# A minibinder meets an NFACT domain, one variant at a time

Let's begin with the surface our binder covers: a patch of strands and loops, flanked by helices, where hydrophobic side chains lie among charged ones. It belongs to an NFACT RNA-binding domain-containing protein from Phycodnaviridae. Every structure and binding effect here is computed, and nothing is measured.

Here is the target: MKTYISRDGIQIKVGENAKENDSLTLSSYPREWWMHVDGGPGSHVIICHEENTIPKETKRDAALLAIHHSKSSSAKVVRVNLVRVDQVIKDERIKNHGQVYLDGEVMQLVVFPNKERARLDRFLS

And here is the starting binder, 70 residues in three helices: SRSERVEALAEAFEARQEEAHPEGRPEGTREAREMLARLKAIADRLDEEPGPEQVRRADAELDELERALQ

Predicted structure:
């Protein structure tokens, strides 16, 4: 598991494999935020922030990290799903690690990773 | 530029989702999410070296999305 600090000082946690994604998501507080790329495999990302509004820099930091830790990391435009942790359902019928369903309304971000390279570099240096 | 219009629309529809999400307004959140999906499709097509007709279509679609914010 990797842990990052956003530009706003908010902790962002990223799972590095399917089993770790499960344990991270299931152990996170219900009102924290969860991100995952849309349309493909990738890490579960937790924003350790319980407010209704996520600071803009934190939201962009987390989305870019979700893309970097995904099969979509070289795409020019990526949709990223954003929900509360308590909207993430690991039903007993879901046998595969890292596989979940999203309950209720799902917010999305549209991200252009190539235009955010400097932001990503801050975390990789 | 088209790139700047796409980014501004993305930010605006994302903000609309956040405004609706805590209050459980499914129509508002779903509508904004659908607009973001359309926006991604426009961005994908523009990345594929579009011809003049495809560019005119993209401009009209961006105009439509900008009006939907009002």
């Amino acid at each position: 598991m990797k842990t990052y600090i956003s530009r706003d000082g908010i902790q962002i946690k990223v799972g590095e494999n399917a089993k770790e994604n499960d344990s991270l998501t299931l152990s996170s507080y219900p009102r924290e935020w969860w991100m995952h790329v849309d349309g493909g495999p990738g890490s579960h990302v937790i924003i350790c922030h319980e407010e209704n509004t996520i600071p803009k820099e934190t939201k962009r930091d987390a989305a870019l990290l979700a893309i970097h830790h995904s099969k979509s990391s070289s795409a020019k435009v990526v949709r990223v799903n954003l929900v509360r942790v308590d909207q993430v359902i690991k039903d007993e019928r879901i046998k595969n690690h890292g596989q979940v369903y999203l309950d209720g309304e799902v917010m999305q971000l549209v991200v252009f990773p190539n235009k955010e390279r400097a932001r990503l570099d801050r975390f990789l240096s | 530029s088209r790139s700047e219009r796409v980014e501004a629309l993305a930010e605006a529809f994302e903000a609309r989702q956040e405004e609706a999400h805590p209050e459980g307004r499914p129509e508002g959140t779903r509508e904004a999410r659908e607009m973001l999906a359309r926006l991604k499709a426009i961005a994908d097509r523009l990345d594929e070296e579009p011809g003049p007709e495809q560019v005119r279509r993209a401009d009209a679609e961006l105009d439509e999305l900008e009006r939907a914010l009002q």

The binder's first helix follows the target strand from M107 to V110 and reaches the target's F112, K56, K59 and K115. Its second helix meets target residues K76, V77 and R79, along with part of the stretch from E105 to V110. We compare each variant with the baseline, meaning the best design so far.

## L65→G

With L65→G, in the binder's third helix, predicted affinity rises. Neither the leucine nor the glycine keeps up any contact with the target, so the interface doesn't explain the gain. We carry G65 forward.

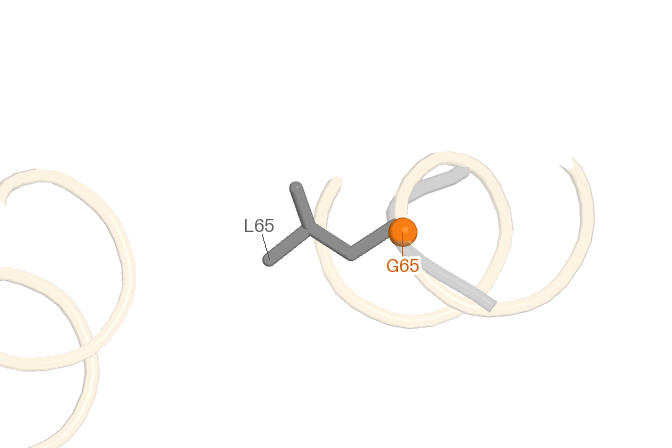
The L65→G swap, with the old side chain in gray and the new residue in orange; target residues, blue in close-ups, are too distant to appear. Throughout, dashed lines are the polar contacts of just the one model drawn; the text goes by what most predictions agree on, which may be fewer bonds.

## E7→R/H21→A

The first-helix pair E7→R/H21→A scores far below the baseline. Binder E7 lies against the target's F112 and K115 and forms a salt bridge with that lysine, while binder H21 has no lasting contact. The variant can't be placed on the target with confidence. An arginine facing a lysine may be repelled, but we can't separate the two swaps, and we keep neither.

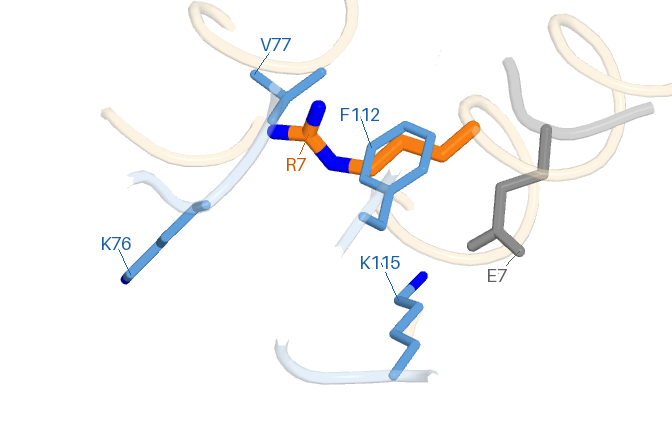
E7→R, with the variant laid onto the earlier pose beside target K76, V77, F112 and K115.

## T29→V

T29→V, in the second helix, scores above the baseline. The threonine only grazes target E105 and V106, whereas valine, with a methyl in place of the hydroxyl, settles against E105. Elsewhere, binder H21 gains hydrogen bonds to target Q87 and the E105 backbone, and binder P22 meets target N52. A snugger fit across this region may be the reason. V29 stays.

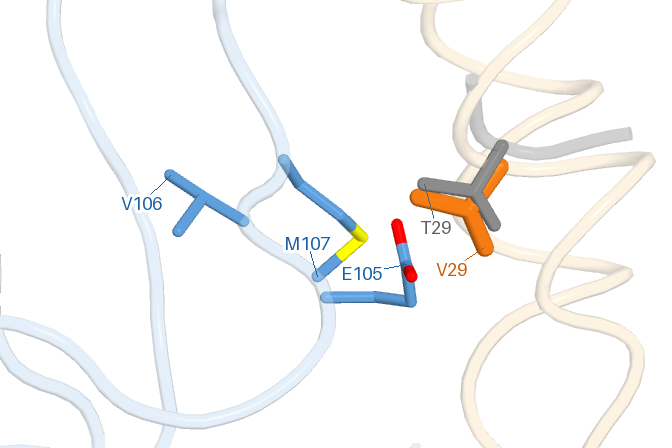
T29→V beside target E105, V106 and M107.

## E7→R/A43→G

Predicted affinity falls with E7→R/A43→G. Binder R7 still rests on target F112, but the salt bridge to target K115 is gone. On the second helix, A43 fits against target V77 and F112, while glycine merely brushes V77. Hydrogen bonds from binder S3 to target K115 and from binder H21 to the target's E105 backbone also disappear. Lost charge pairing, lost packing or both could be responsible, and the baseline stands.

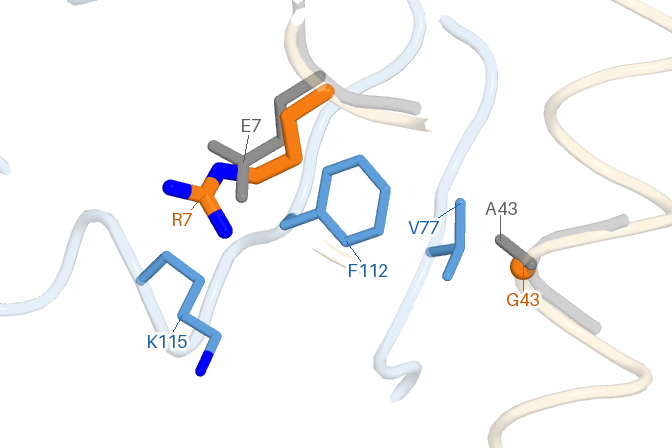
E7→R/A43→G with target V77, F112 and K115.

## H21→N

Now take H21→N, in the first helix: predicted affinity falls sharply. In this baseline the histidine sits against target W33 and M107, besides making its hydrogen bonds to Q87 and E105. Asparagine holds none of these. The pose shifts, and binder V6, P22 and P26 lose their packing too. That suggests the ring helps seat the binder in a way the smaller amide can't, so we keep H21.

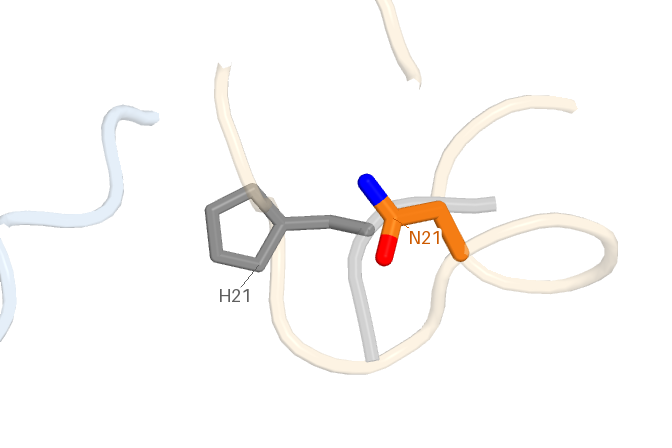
H21→N, with the old binder laid onto the new pose and no target residue near enough to draw.

## P22→R

One position along, P22→R scores above the baseline. Proline rests on target N52, while arginine only skims target N52 and T53. Binder H21 also loses both hydrogen bonds, and binder L36 leaves target Q108. These contacts don't account for the improvement, though they suggest the histidine's hydrogen bonds are dispensable. R22 joins the baseline.

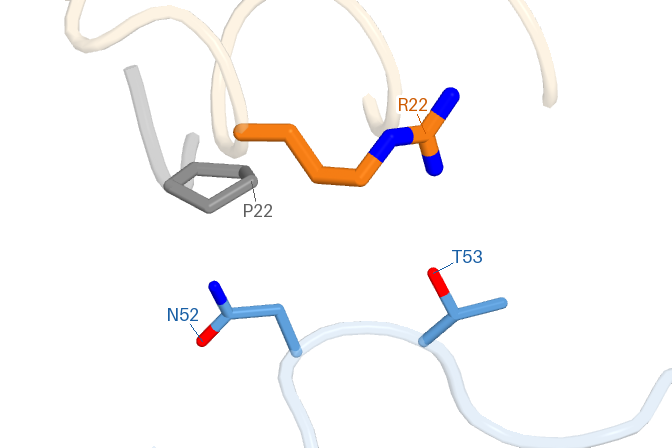
P22→R next to target N52 and T53.

## Q17→E/H21→R

When we combine Q17→E/H21→R on the first helix, predicted affinity falls. Binder Q17 lies along target M107 and Q108 and hydrogen-bonds to the Q108 backbone, while binder H21 leans on target W33 and M107. The variant takes a different pose, with neither new residue steadily engaged. Glutamate lacks glutamine's hydrogen-bond donor, and arginine lacks histidine's ring. Either could matter, and both are left behind.

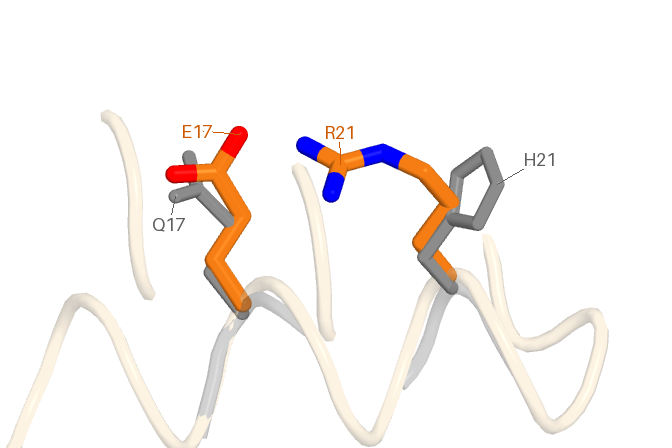
Q17→E/H21→R, with the old binder overlaid on the new pose and no target residue within drawing range.

## E11→A

E11→A scores far below the baseline. This first-helix glutamate forms a salt bridge with target K56, and alanine has neither the reach nor the charge to replace it. Binder E18 also stops packing against target K59, as does binder A43 against target F112. The charge pair probably helps position the binder, and E11 remains.

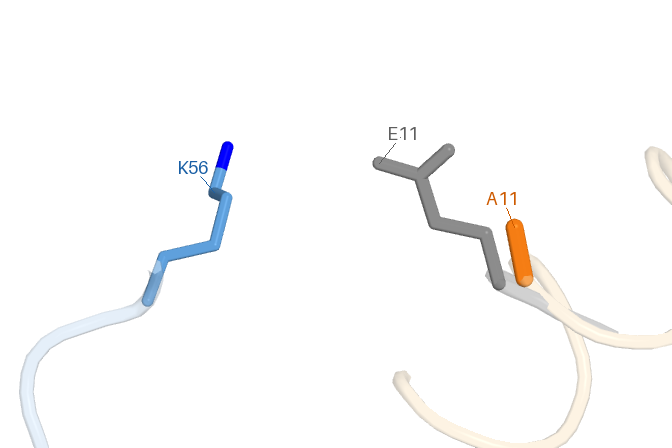
E11→A opposite target K56.

## A37→Q

With A37→Q, in the second helix, predicted affinity is essentially unchanged. Alanine hardly reaches target R79, and the longer glutamine lies against it. An added contact needn't be a net gain, perhaps because holding a flexible side chain still has its own cost. We stay with A37.

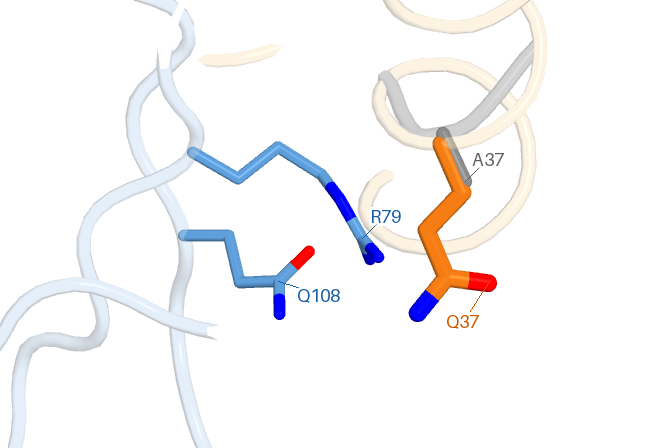
A37→Q near target R79 and Q108.

## A43→L

A43→L scores below the baseline. Both side chains touch target V77 and F112, so the partners alone don't explain the drop. You might expect a larger hydrophobic residue to suit those neighbours, but the likely reading is that alanine already fills the available space. The swap is dropped.

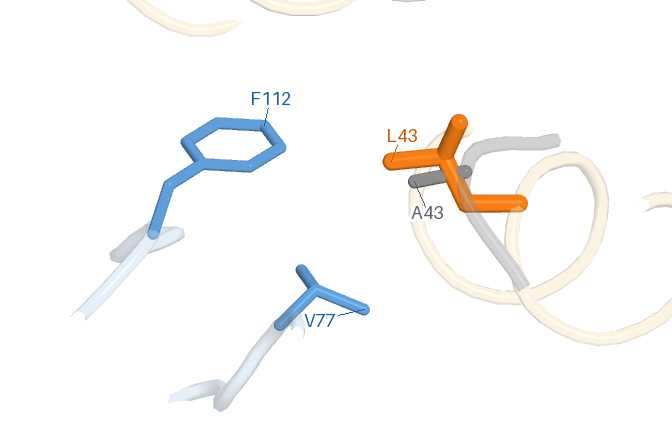
A43→L against target V77 and F112.

## A10→M

Back on the first helix, A10→M makes predicted affinity fall steeply. Alanine sits on target V110. Methionine keeps that contact and extends to target F112, but binder A43 comes away from target V77. The extra bulk may wedge the two surfaces apart, and we retain A10.

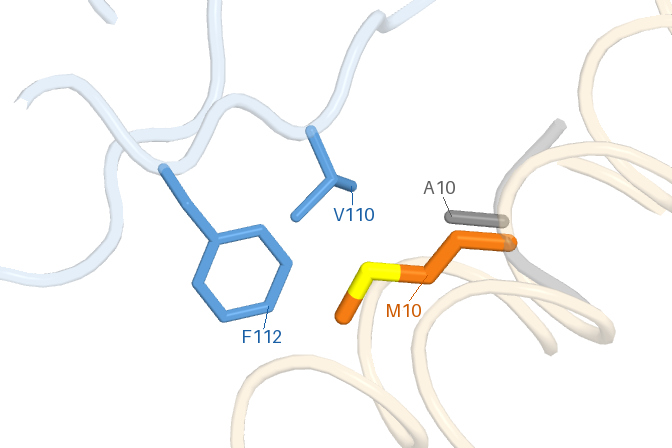
A10→M with target V110 and F112.

## R22→K

R22→K scores about level with the baseline. Where arginine only skims target N52 and T53, lysine lies against T53 and hydrogen-bonds to it. Meanwhile, binder E18 loses its packing against target K59. These changes may offset each other, or both may matter little. R22 stays in place.

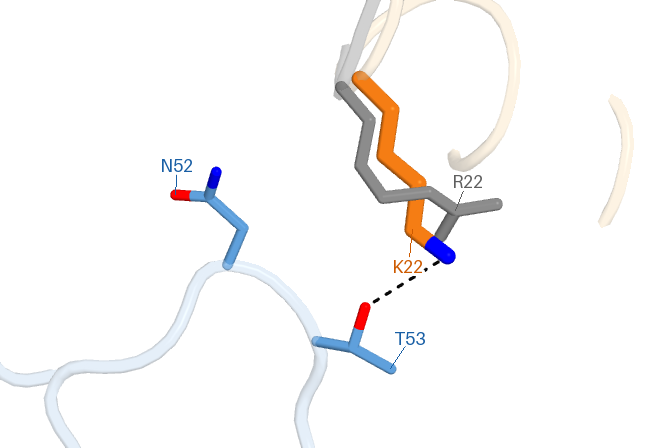
R22→K beside target N52 and T53.

## E18→K/D47→E

For E18→K/D47→E, predicted affinity falls a long way. Each original acid forms a salt bridge with a target lysine: first-helix E18 with K59, and second-helix D47 with K76. The variant binds in a different modelled pose. Binder K18 has no lasting partner, and binder E47 now makes a backbone hydrogen bond with target K59 and a salt bridge with target R60. Reversing the charge opposite K59 is a plausible cause, though neither swap is tested alone. We keep both original acids.

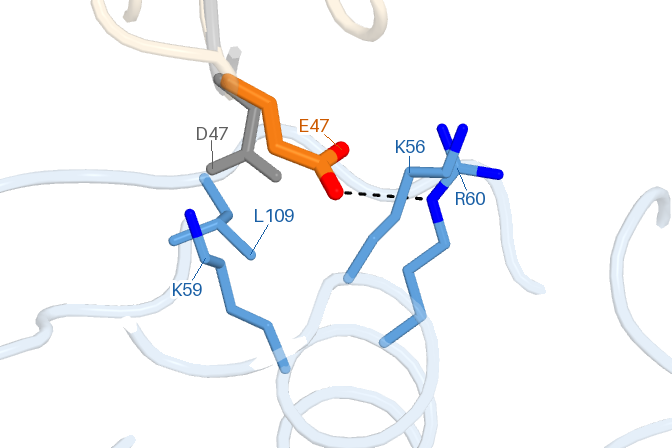
D47→E, with the old binder laid onto the new pose, near target K56, K59, R60 and L109.

## Q17→F/K40→R

Q17→F/K40→R scores far below the baseline. Phenylalanine can't reproduce the glutamine's hydrogen bond to the target's Q108 backbone. Arginine keeps the charge of binder K40, which lies across target V77 and R79, but has a broader tip. No reliable pose emerges, so we can't read the new contacts or divide the blame. The baseline holds.

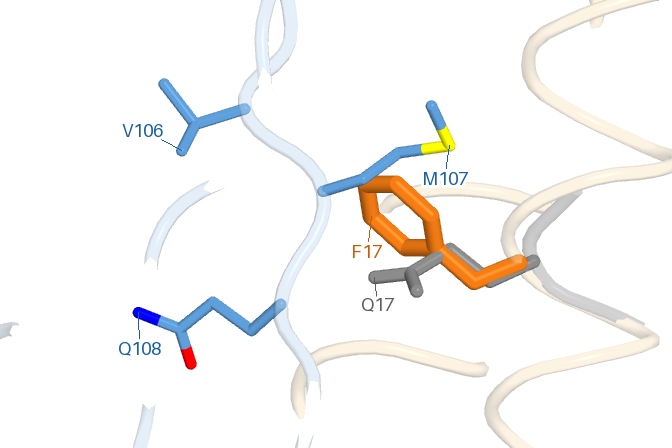
Q17→F, with the variant laid onto the earlier pose beside target V106, M107 and Q108.

## R33→K/R45→M

Two second-helix swaps come together in R33→K/R45→M, and predicted affinity rises. Binder K33 gives up the arginine's salt bridge to target E105. It keeps the hydrogen bond to the target's V106 backbone and the contact with Q108, and adds packing against V106. Binder position 45 has no steady contact before or after.

The neighbours adjust as well. Binder H21 hydrogen-bonds to target E105 but leaves target W33, and binder P26 leaves E105. Binder R22 and K40 gain packing against target N52 and V110, respectively. We can't credit either swap alone, and both enter the baseline.

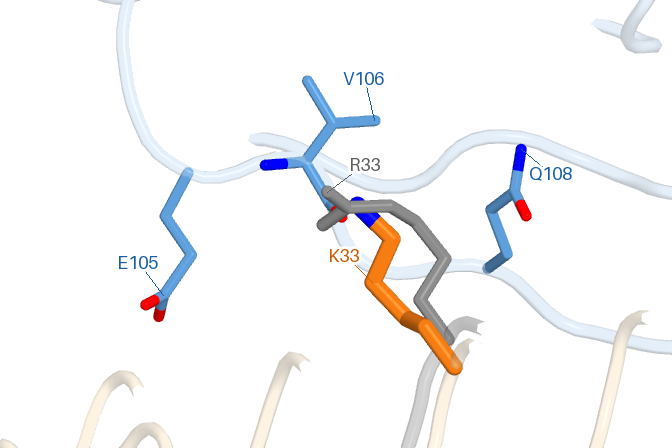
R33→K among target E105, V106 and Q108.

## E18→Y

Predicted affinity falls sharply with E18→Y. The glutamate touches target K59 and M107 and forms a salt bridge with the lysine. Tyrosine keeps M107, meets target T53 and hydrogen-bonds to the backbone of target N52 and I54, while binder R22 and K40 lose their newly gained packing. The new bonds apparently don't make up for the charge pair, which fits the earlier variant containing E18→K. E18 stays.

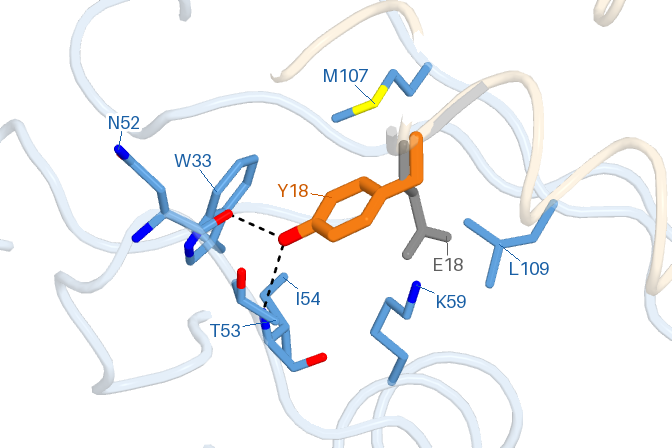
E18→Y with nearby target residues, including N52, T53, I54, K59 and M107.

## Q17→Y

Q17→Y scores far below the baseline. Glutamine rests on target M107 and bonds to the target's Q108 backbone, whereas tyrosine finds no stable contact and the binder adopts another pose. Here position 17 changes alone. Together with the glutamate and phenylalanine variants, this suggests the site suits a slim, neutral amide, and we keep Q17.

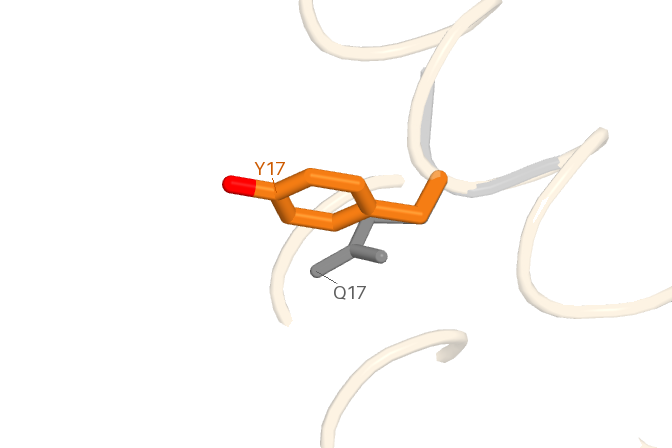
Q17→Y, with the old binder laid onto the new pose and no target residue close enough to show.

## A43→R

With A43→R, predicted affinity falls heavily. Arginine still touches target V77 and F112, but binder R22 loses its packing on target N52, and binder K40 on target V110. As with leucine, crowding is the likely problem, now compounded by a charge against hydrophobic neighbours. A43 remains.

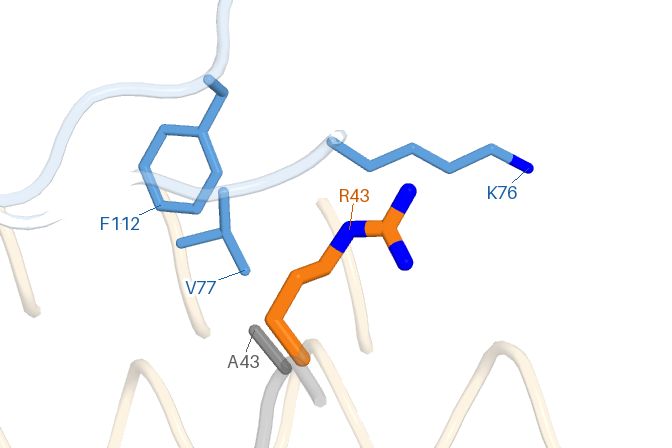
A43→R beside target K76, V77 and F112.

## What this target wants from a binder

The best design carries P22→R/T29→V/R33→K/R45→M/L65→G. It scores far above the start, and its interface is predicted with confidence.

Its sequence is: SRSERVEALAEAFEARQEEAHREGRPEGVREAKEMLARLKAIADMLDEEPGPEQVRRADAELDEGERALQ

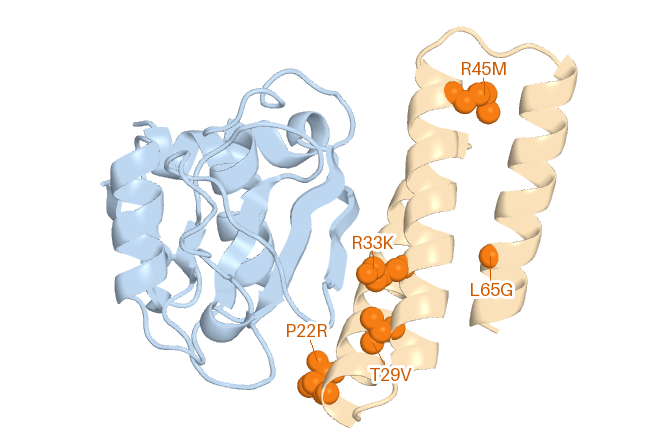
The whole final complex, with the target in pale blue, the binder in pale orange and the side chains that differ from the start as orange spheres.

So what do the predictions favor? First, they favor acids facing the target's lysines: binder E11 with K56, E18 with K59, E7 with K115 and D47 with K76. Single swaps support the first two, while E7 and D47 change only alongside other residues.

Second, they favor side chains that hydrogen-bond to the target's backbone. Binder Q17 reaches target Q108 in this way, K33 reaches V106, and E14, which is never varied, reaches V110. Beside them, binder H21 lays its ring on target M107, and valine is preferred to threonine at binder position 29.

Third, they favor small residues against the target's hydrophobic V77, V110 and F112. Binder A10 and A43 fit there, with V6, L36 and K40 packing around them.

The predictions argue against enlarging those alanines, removing or reversing the acidic charges, or replacing Q17 with an aromatic residue. They also caution against judging a swap by its new contacts alone, since several variants add contacts and score no higher.